User: The target is an EfeO-type cupredoxin-like domain-containing protein from Armatimonadota.

Target sequence: MRAPQAFLLAAFATAVAAGCKSEPVAASTTEGVQRATITIDGGKYTPNLITVQRGKPVALTFKGGQELGCGGTVVFKSLNQSKEVESGKSVTFTFTPDKAGEIPFTCGMDMYDGKVVVK

Starting minibinder: SFYDVMLEKFKSIAKEDPYKLLYFQERVRLEAIAYAKKIRKDGGKDKRYITHLKQLIGLYYEIIELFEKYKNQ

Model: Every structure and binding outcome here is a computed prediction, not a measurement.

User: The first candidate is S1D/Y49D. Binder S1, in a loop, grazes target G42 and E67, while Y49 on helix 3 has no steady contact. Would it be preferred over the starting design?

Model: No, the starting design is predicted to bind better. The candidate has no reliable pose, but D1 may repel the similarly charged target E67.

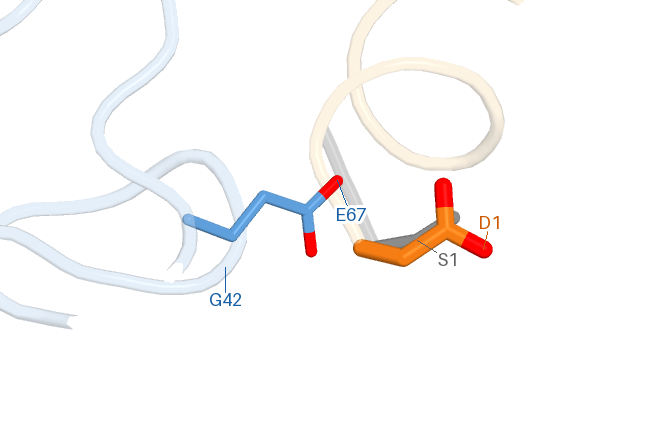
S1D overlaid on the earlier pose, with the old side chain gray, the new one orange, and target G42 and E67 blue. Dashes in these pictures mark polar contacts in a single prediction; only those that persist from model to model count as bonds in the text.

User: In A34K/H52Y, binder A34 on helix 2 has no steady partner, and H52 on helix 3 rests against target G69. How would you describe the impact on binding?

Model: Positive, by prediction, so this becomes the best design so far. K34 forms a salt bridge with target E84, while Y52 keeps the G69 contact and hydrogen-bonds to the backbone of target C70. Either longer side chain may help by reaching a new partner, although binder K9 loses its hydrogen bond to the backbone of target M111.

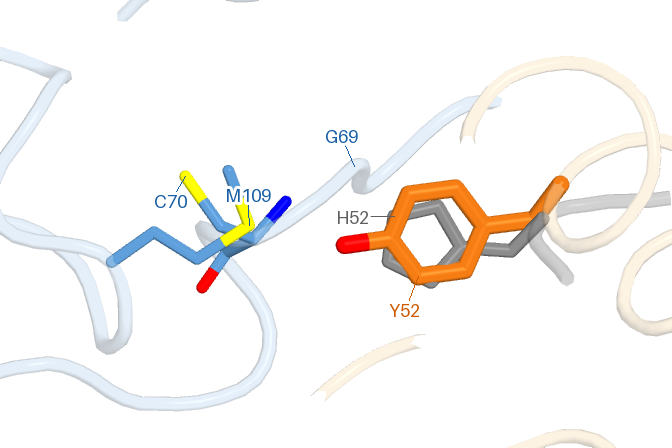
H52Y beside target G69, C70 and M109.

User: V5A/Y52W changes that tyrosine along with V5 on helix 1, which brushes target G42 and G43. Is it a stronger binder than the best design so far, or a weaker one?

Model: A weaker one in the model, with no dependable pose. Tryptophan lacks tyrosine's hydroxyl and may forfeit the bond to target C70, while alanine offers less surface for packing.

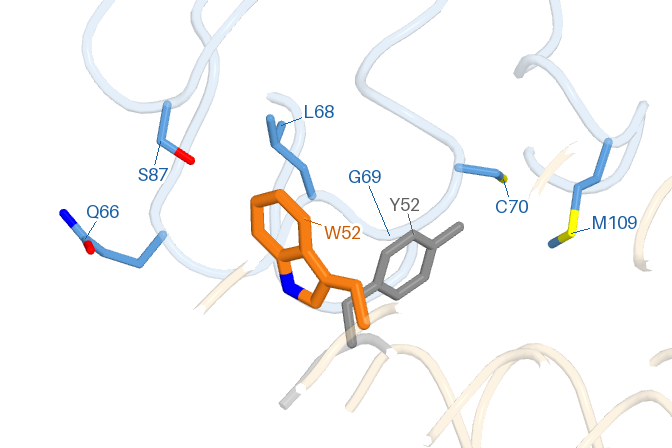
Y52W among target Q66, L68, G69, C70, S87 and M109.

User: Binder R27 on helix 2 hydrogen-bonds to the backbone of target G108, and Q55 on helix 3 to target E67. Would R27Y/Q55N be preferred?

Model: No, the best design so far is predicted to bind far better. The candidate cannot be placed confidently. A rigid ring may fit poorly against the G108 loop, and the shorter asparagine may fall short of E67.

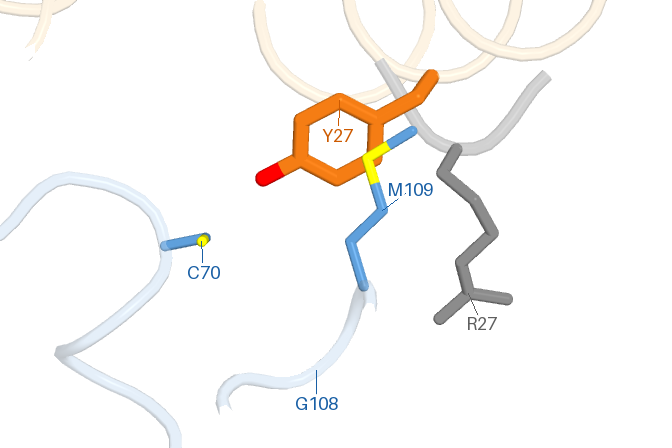
R27Y near target C70, G108 and M109.

User: On helix 2, binder E31 lies against target M109, and K34 pairs with target E84. What impact does E31L/K34N have?

Model: A negative one is expected. No clear pose emerges, but neutral asparagine cannot keep the salt bridge, which may outweigh anything leucine offers the methionine.

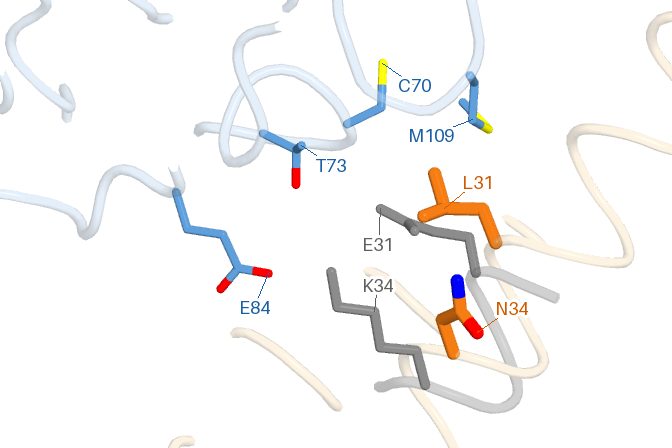
E31L/K34N with target C70, T73, E84 and M109.

User: Also on helix 2, binder F24 contacts target M111, while R27 bonds to the backbone of target G108. Is F24Y/R27Q stronger or weaker?

Model: Stronger, as modelled, and both mutations carry forward. Y24 stays against M111, and Q27 settles on target M109. Elsewhere, binder F2 gains contact with M109, K9 regains its M111 bond, and K38 pairs with target E84. The binder may sit better around the methionine loop, though neither mutation can be credited alone.

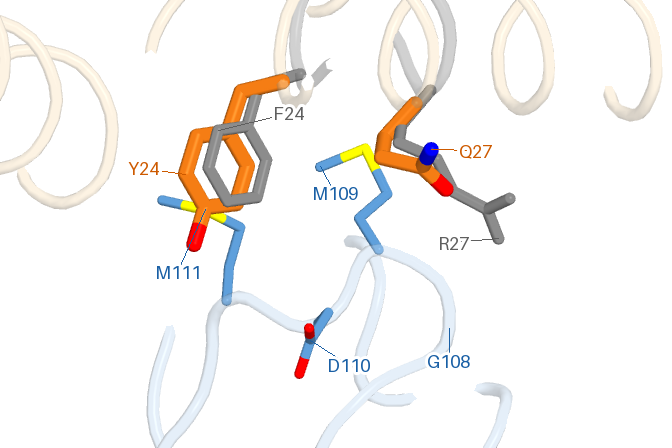
F24Y/R27Q facing target G108, M109, D110 and M111.

User: Binder V5 now sits against target G43, and Y49 hydrogen-bonds to target E86. Would V5L/Y49K be preferred?

Model: No; neither design is predicted to bind better, so the best design so far stays. K49 makes a salt bridge with E86, but L5 only skims target G42, and binder K38 and Q55 lose their links to target E86 and E67, respectively. Gains and losses plausibly cancel.

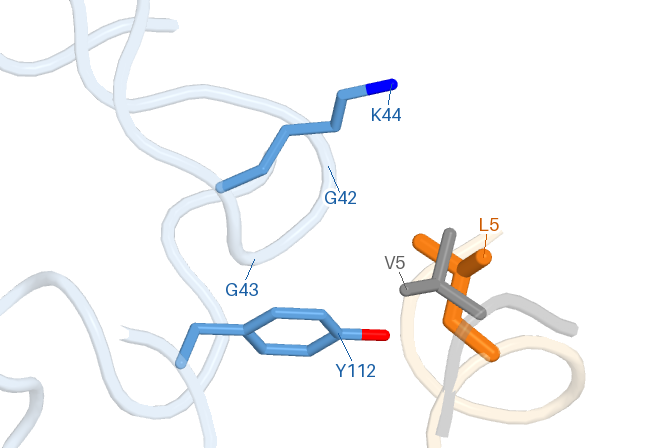
V5L near target G42, G43, K44 and Y112.

User: Binder F10 on helix 1 touches target M111, Y23 on helix 2 hydrogen-bonds to target D110, E31 meets target M109, and K34 engages target T73 and E84. How does F10L/Y23D/E31S/K34E affect binding?

Model: Very negatively, by prediction, leaving no trustworthy pose. D23 and E34 would face acidic partners, so repulsion is a likely cause. The smaller L10 and S31 may also cover the methionines less well.

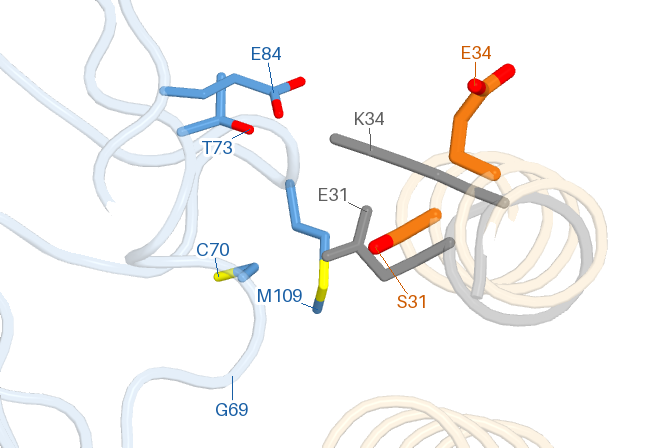
E31S/K34E with target G69, C70, T73, E84 and M109.

User: Binder S1 lightly touches target G42 and E67, and Q27 rests on target M109. Does S1N/Q27F make a stronger binder or a weaker one?

Model: A weaker one, as computed. N1 behaves like serine and F27 still meets M109, but binder F2 and V28 lose that methionine, and K38 loses target E84. The ring may crowd its neighbors, consistent with the candidate containing R27Y.

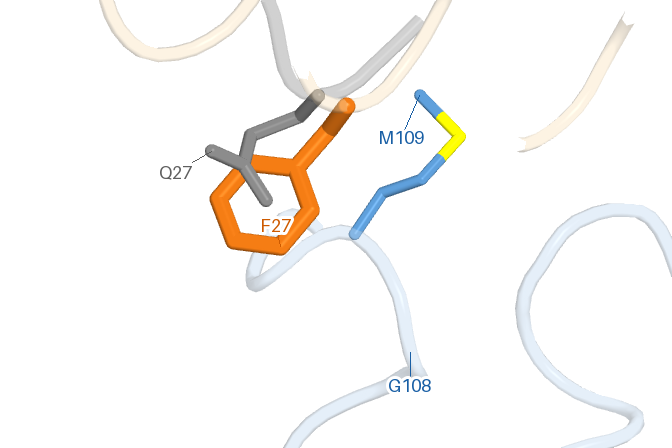
Q27F beside target G108 and M109.

User: Binder F10, R48 and L56 lie against target M111, S87 and M109, respectively, and Y49 bonds to target E86. Would F10Q/R48M/Y49R/L56A, mostly on helix 3, be preferred?

Model: No, the best design so far is expected to bind much better. R49 pairs with E86, but Q10 and A56 hardly reach their methionines, and M48 just grazes target Q66. Despite new packing elsewhere, binder K9, Y52 and Q55 lose hydrogen bonds. Thinner hydrophobic cover over the methionines probably contributes.

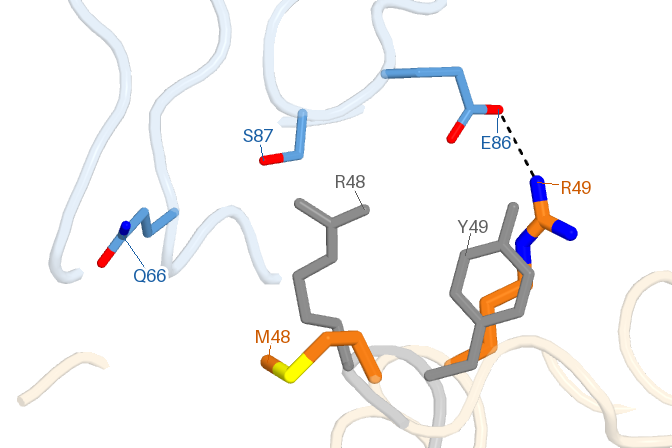
R48M/Y49R near target Q66, E86 and S87.

User: S1D/Y24K changes the serine near target G42 and E67, and the tyrosine against target M111. How would you describe its impact?

Model: Strongly negative in the model. K24 keeps the M111 contact and bonds to the backbone of target M109, while D1 makes a backbone hydrogen bond with G42 but brings its charge near E67. Binder Y23 loses target D110, and K38 and Y49 lose target E86. Repulsion and these losses seem to outweigh the new bonds.

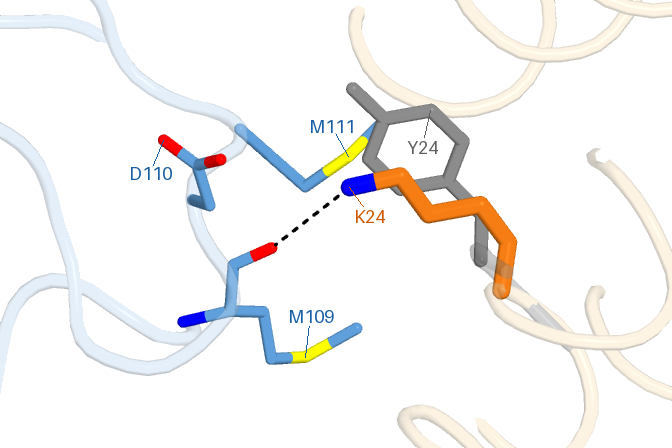
Y24K with target M109, D110 and M111.

User: In V5L/K11E/Y49K/I57Y, binder V5 touches target G43 and Y49 bonds to target E86, while K11 on helix 1 and I57 on helix 3 have no steady partners. Stronger or weaker?

Model: Stronger, by prediction, and all four carry forward. L5 rests on G43 and K49 forms a salt bridge with E86, though binder Q55 loses target E67. Since V5L/Y49K alone makes no clear difference, K11E, I57Y or both appear to matter. Neither steadily touches the target, so the contacts do not explain how.

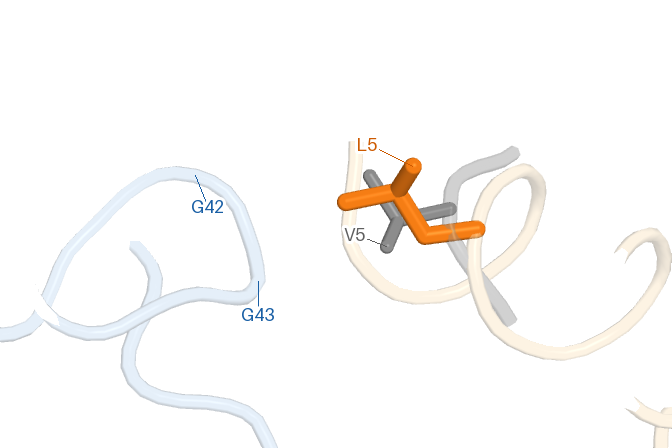
V5L beside target G42 and G43.

User: S1D/K49D replaces the serine grazing target G42 and E67, and the lysine paired with target E86. Would it be preferred?

Model: No, the best design so far has better predicted binding. D1 sits near the negative E67, D49 finds no steady partner, and binder K38 loses target E84. Binder D46 no longer sits close to E86, but that relief apparently cannot offset the new repulsion and lost salt bridges.

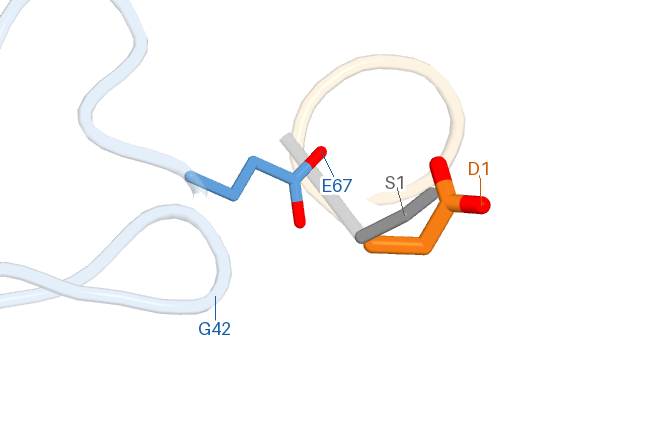
S1D near target G42 and E67.

User: Binder S1 brushes target G42 and E67. F2 on helix 1 nestles among target G43, E67, G69, C70, M109 and Y112, its backbone bonding to E67. What is the impact of S1D/F2W?

Model: Negative, the prediction suggests. W2 keeps most of those contacts and adds a hydrogen bond to Y112, but loses C70. D1 again lies near E67, so repulsion could be responsible, and tryptophan's own effect remains unclear.

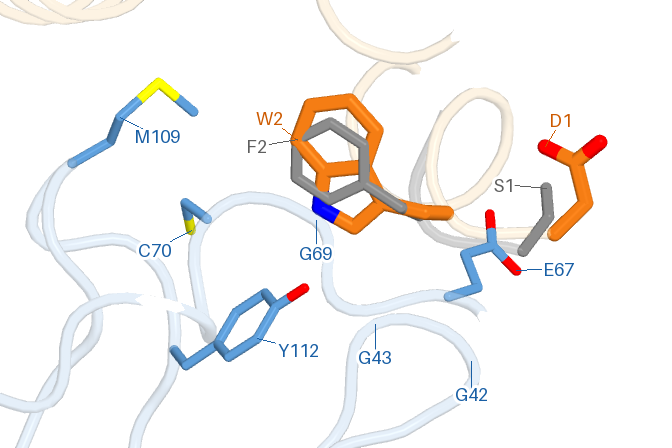
S1D/F2W among target G42, G43, E67, G69, C70, M109 and Y112.

User: Binder K34 hydrogen-bonds to target T73 and pairs with E84, while binder R48 bonds to target Q66 and lies along it and S87. Is K34N/R48T stronger or weaker?

Model: Weaker, as modelled. N34 makes no lasting contact, and T48 scarcely reaches Q66. Both replacements are shorter and neutral, so lost reach and charge are the likely reasons.

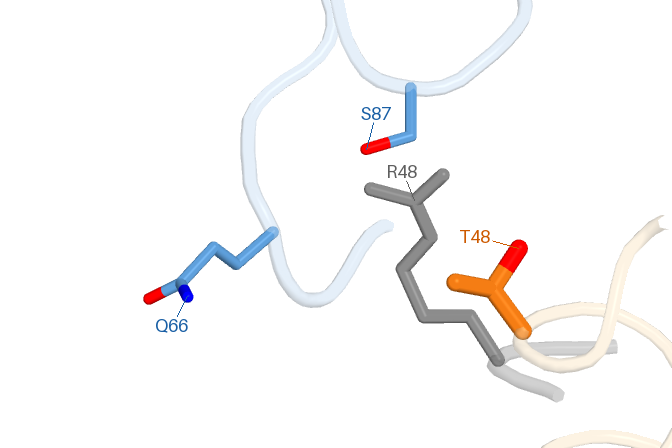
R48T beside target Q66 and S87.

User: Binder E31 rests on target M109, and D46, in a loop, sits near the like charge of target E86. Would E31Q/D46T be preferred?

Model: No, the best design so far is computed to bind better. T46 removes the repulsion, Q31 touches target G108 and M109, and binder M6 and R48 gain contacts. However, binder L56 loses M109. That loss may matter, but the contacts give no clear explanation.

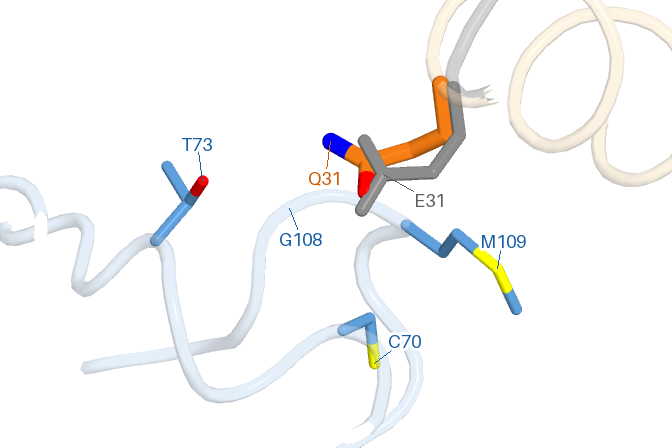
E31Q with target C70, T73, G108 and M109.

User: T51I/K54D changes two helix 3 residues with no steady hold on the target. How would you describe the impact?

Model: Positive, by prediction, so both are kept. Neither I51 nor D54 makes a steady contact either, leaving the gain unexplained. An effect on the binder's own helices is possible.

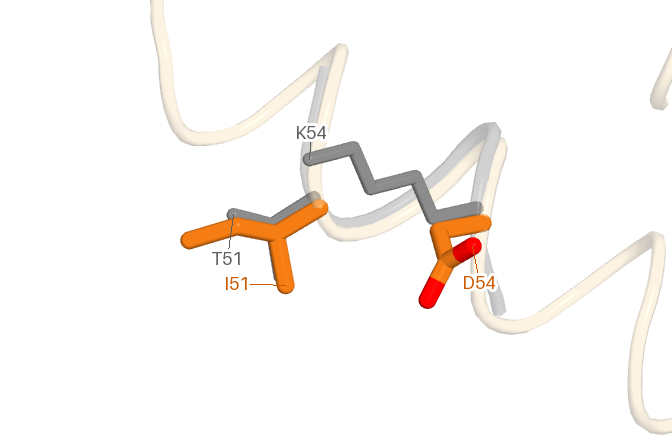
T51I/K54D, with no target residue close enough to draw.

User: Binder K9, F10 and Y24 all touch target M111. K9 also bonds to its backbone and pairs with target D113, Y24 meets target D110, and K34 engages target T73 and E84. Is K9E/F10T/Y24H/K34E stronger or weaker?

Model: Far weaker in the model, with no convincing pose. The charge reversals probably turn salt bridges into repulsion, while the smaller, more polar T10 and H24 may leave M111 exposed.

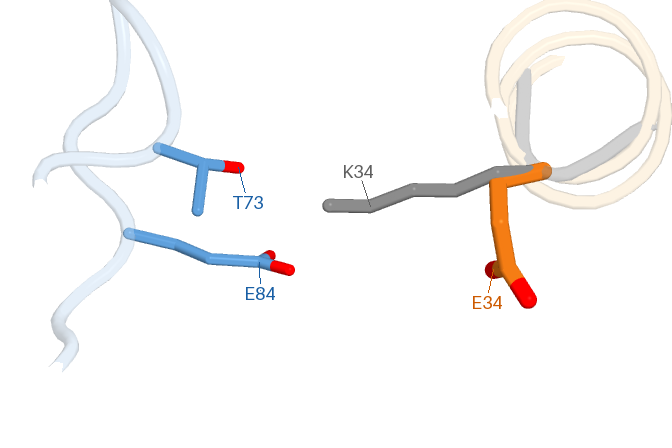
K34E overlaid on the earlier pose, near target T73 and E84.

User: Which design is best overall, and what does this target want from a binder?

Model: The best carries V5L/K11E/F24Y/R27Q/A34K/Y49K/T51I/H52Y/K54D/I57Y. It is predicted to bind far better than the start, with a confidently modelled interface.

Final sequence: SFYDLMLEKFESIAKEDPYKLLYYQEQVRLEAIKYAKKIRKDGGKDKRKIIYLDQLYGLYYEIIELFEKYKNQ

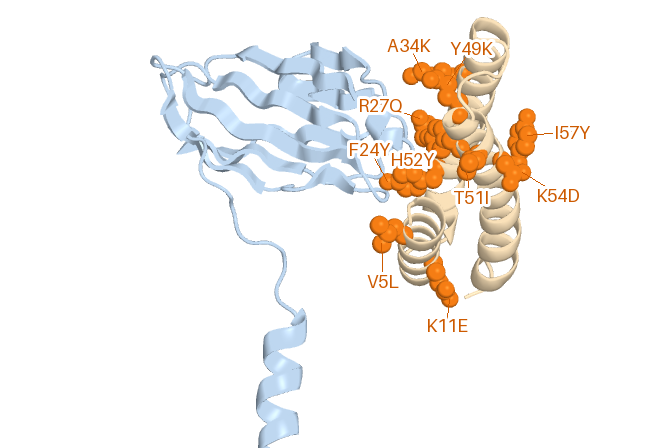
The final complex, with the target pale blue, the binder pale orange, and side chains that differ from the start as orange spheres.

The predictions favor close cover over the target's two loop methionines. Binder M6, K9 and the aromatic F10 and Y24 surround target M111, while binder F2, Q27, V28, E31 and L56 surround target M109. Rings also suit the target's glycines, whose backbone is exposed: F2 lies against G43 and G69, and Y52 covers G69 while bonding to the backbone of target C70.

Around this core, they favor long, positive side chains facing the target's acids: binder K9 with D113, K34 and K38 with E84, and K49 with E86, although K49 shows no benefit on its own evidence. Binder Y23 supplies a hydrogen bond to target D110, and the long R48 reaches target Q66 and S87.

They disfavor candidates with acids at binder positions 1, 9, 23, 34 or 49, aromatic rings at 27, or smaller side chains at 10, 48 and 56, as well as those that give up K34. Because these mutations all come in combinations, each preference at a single position remains an inference.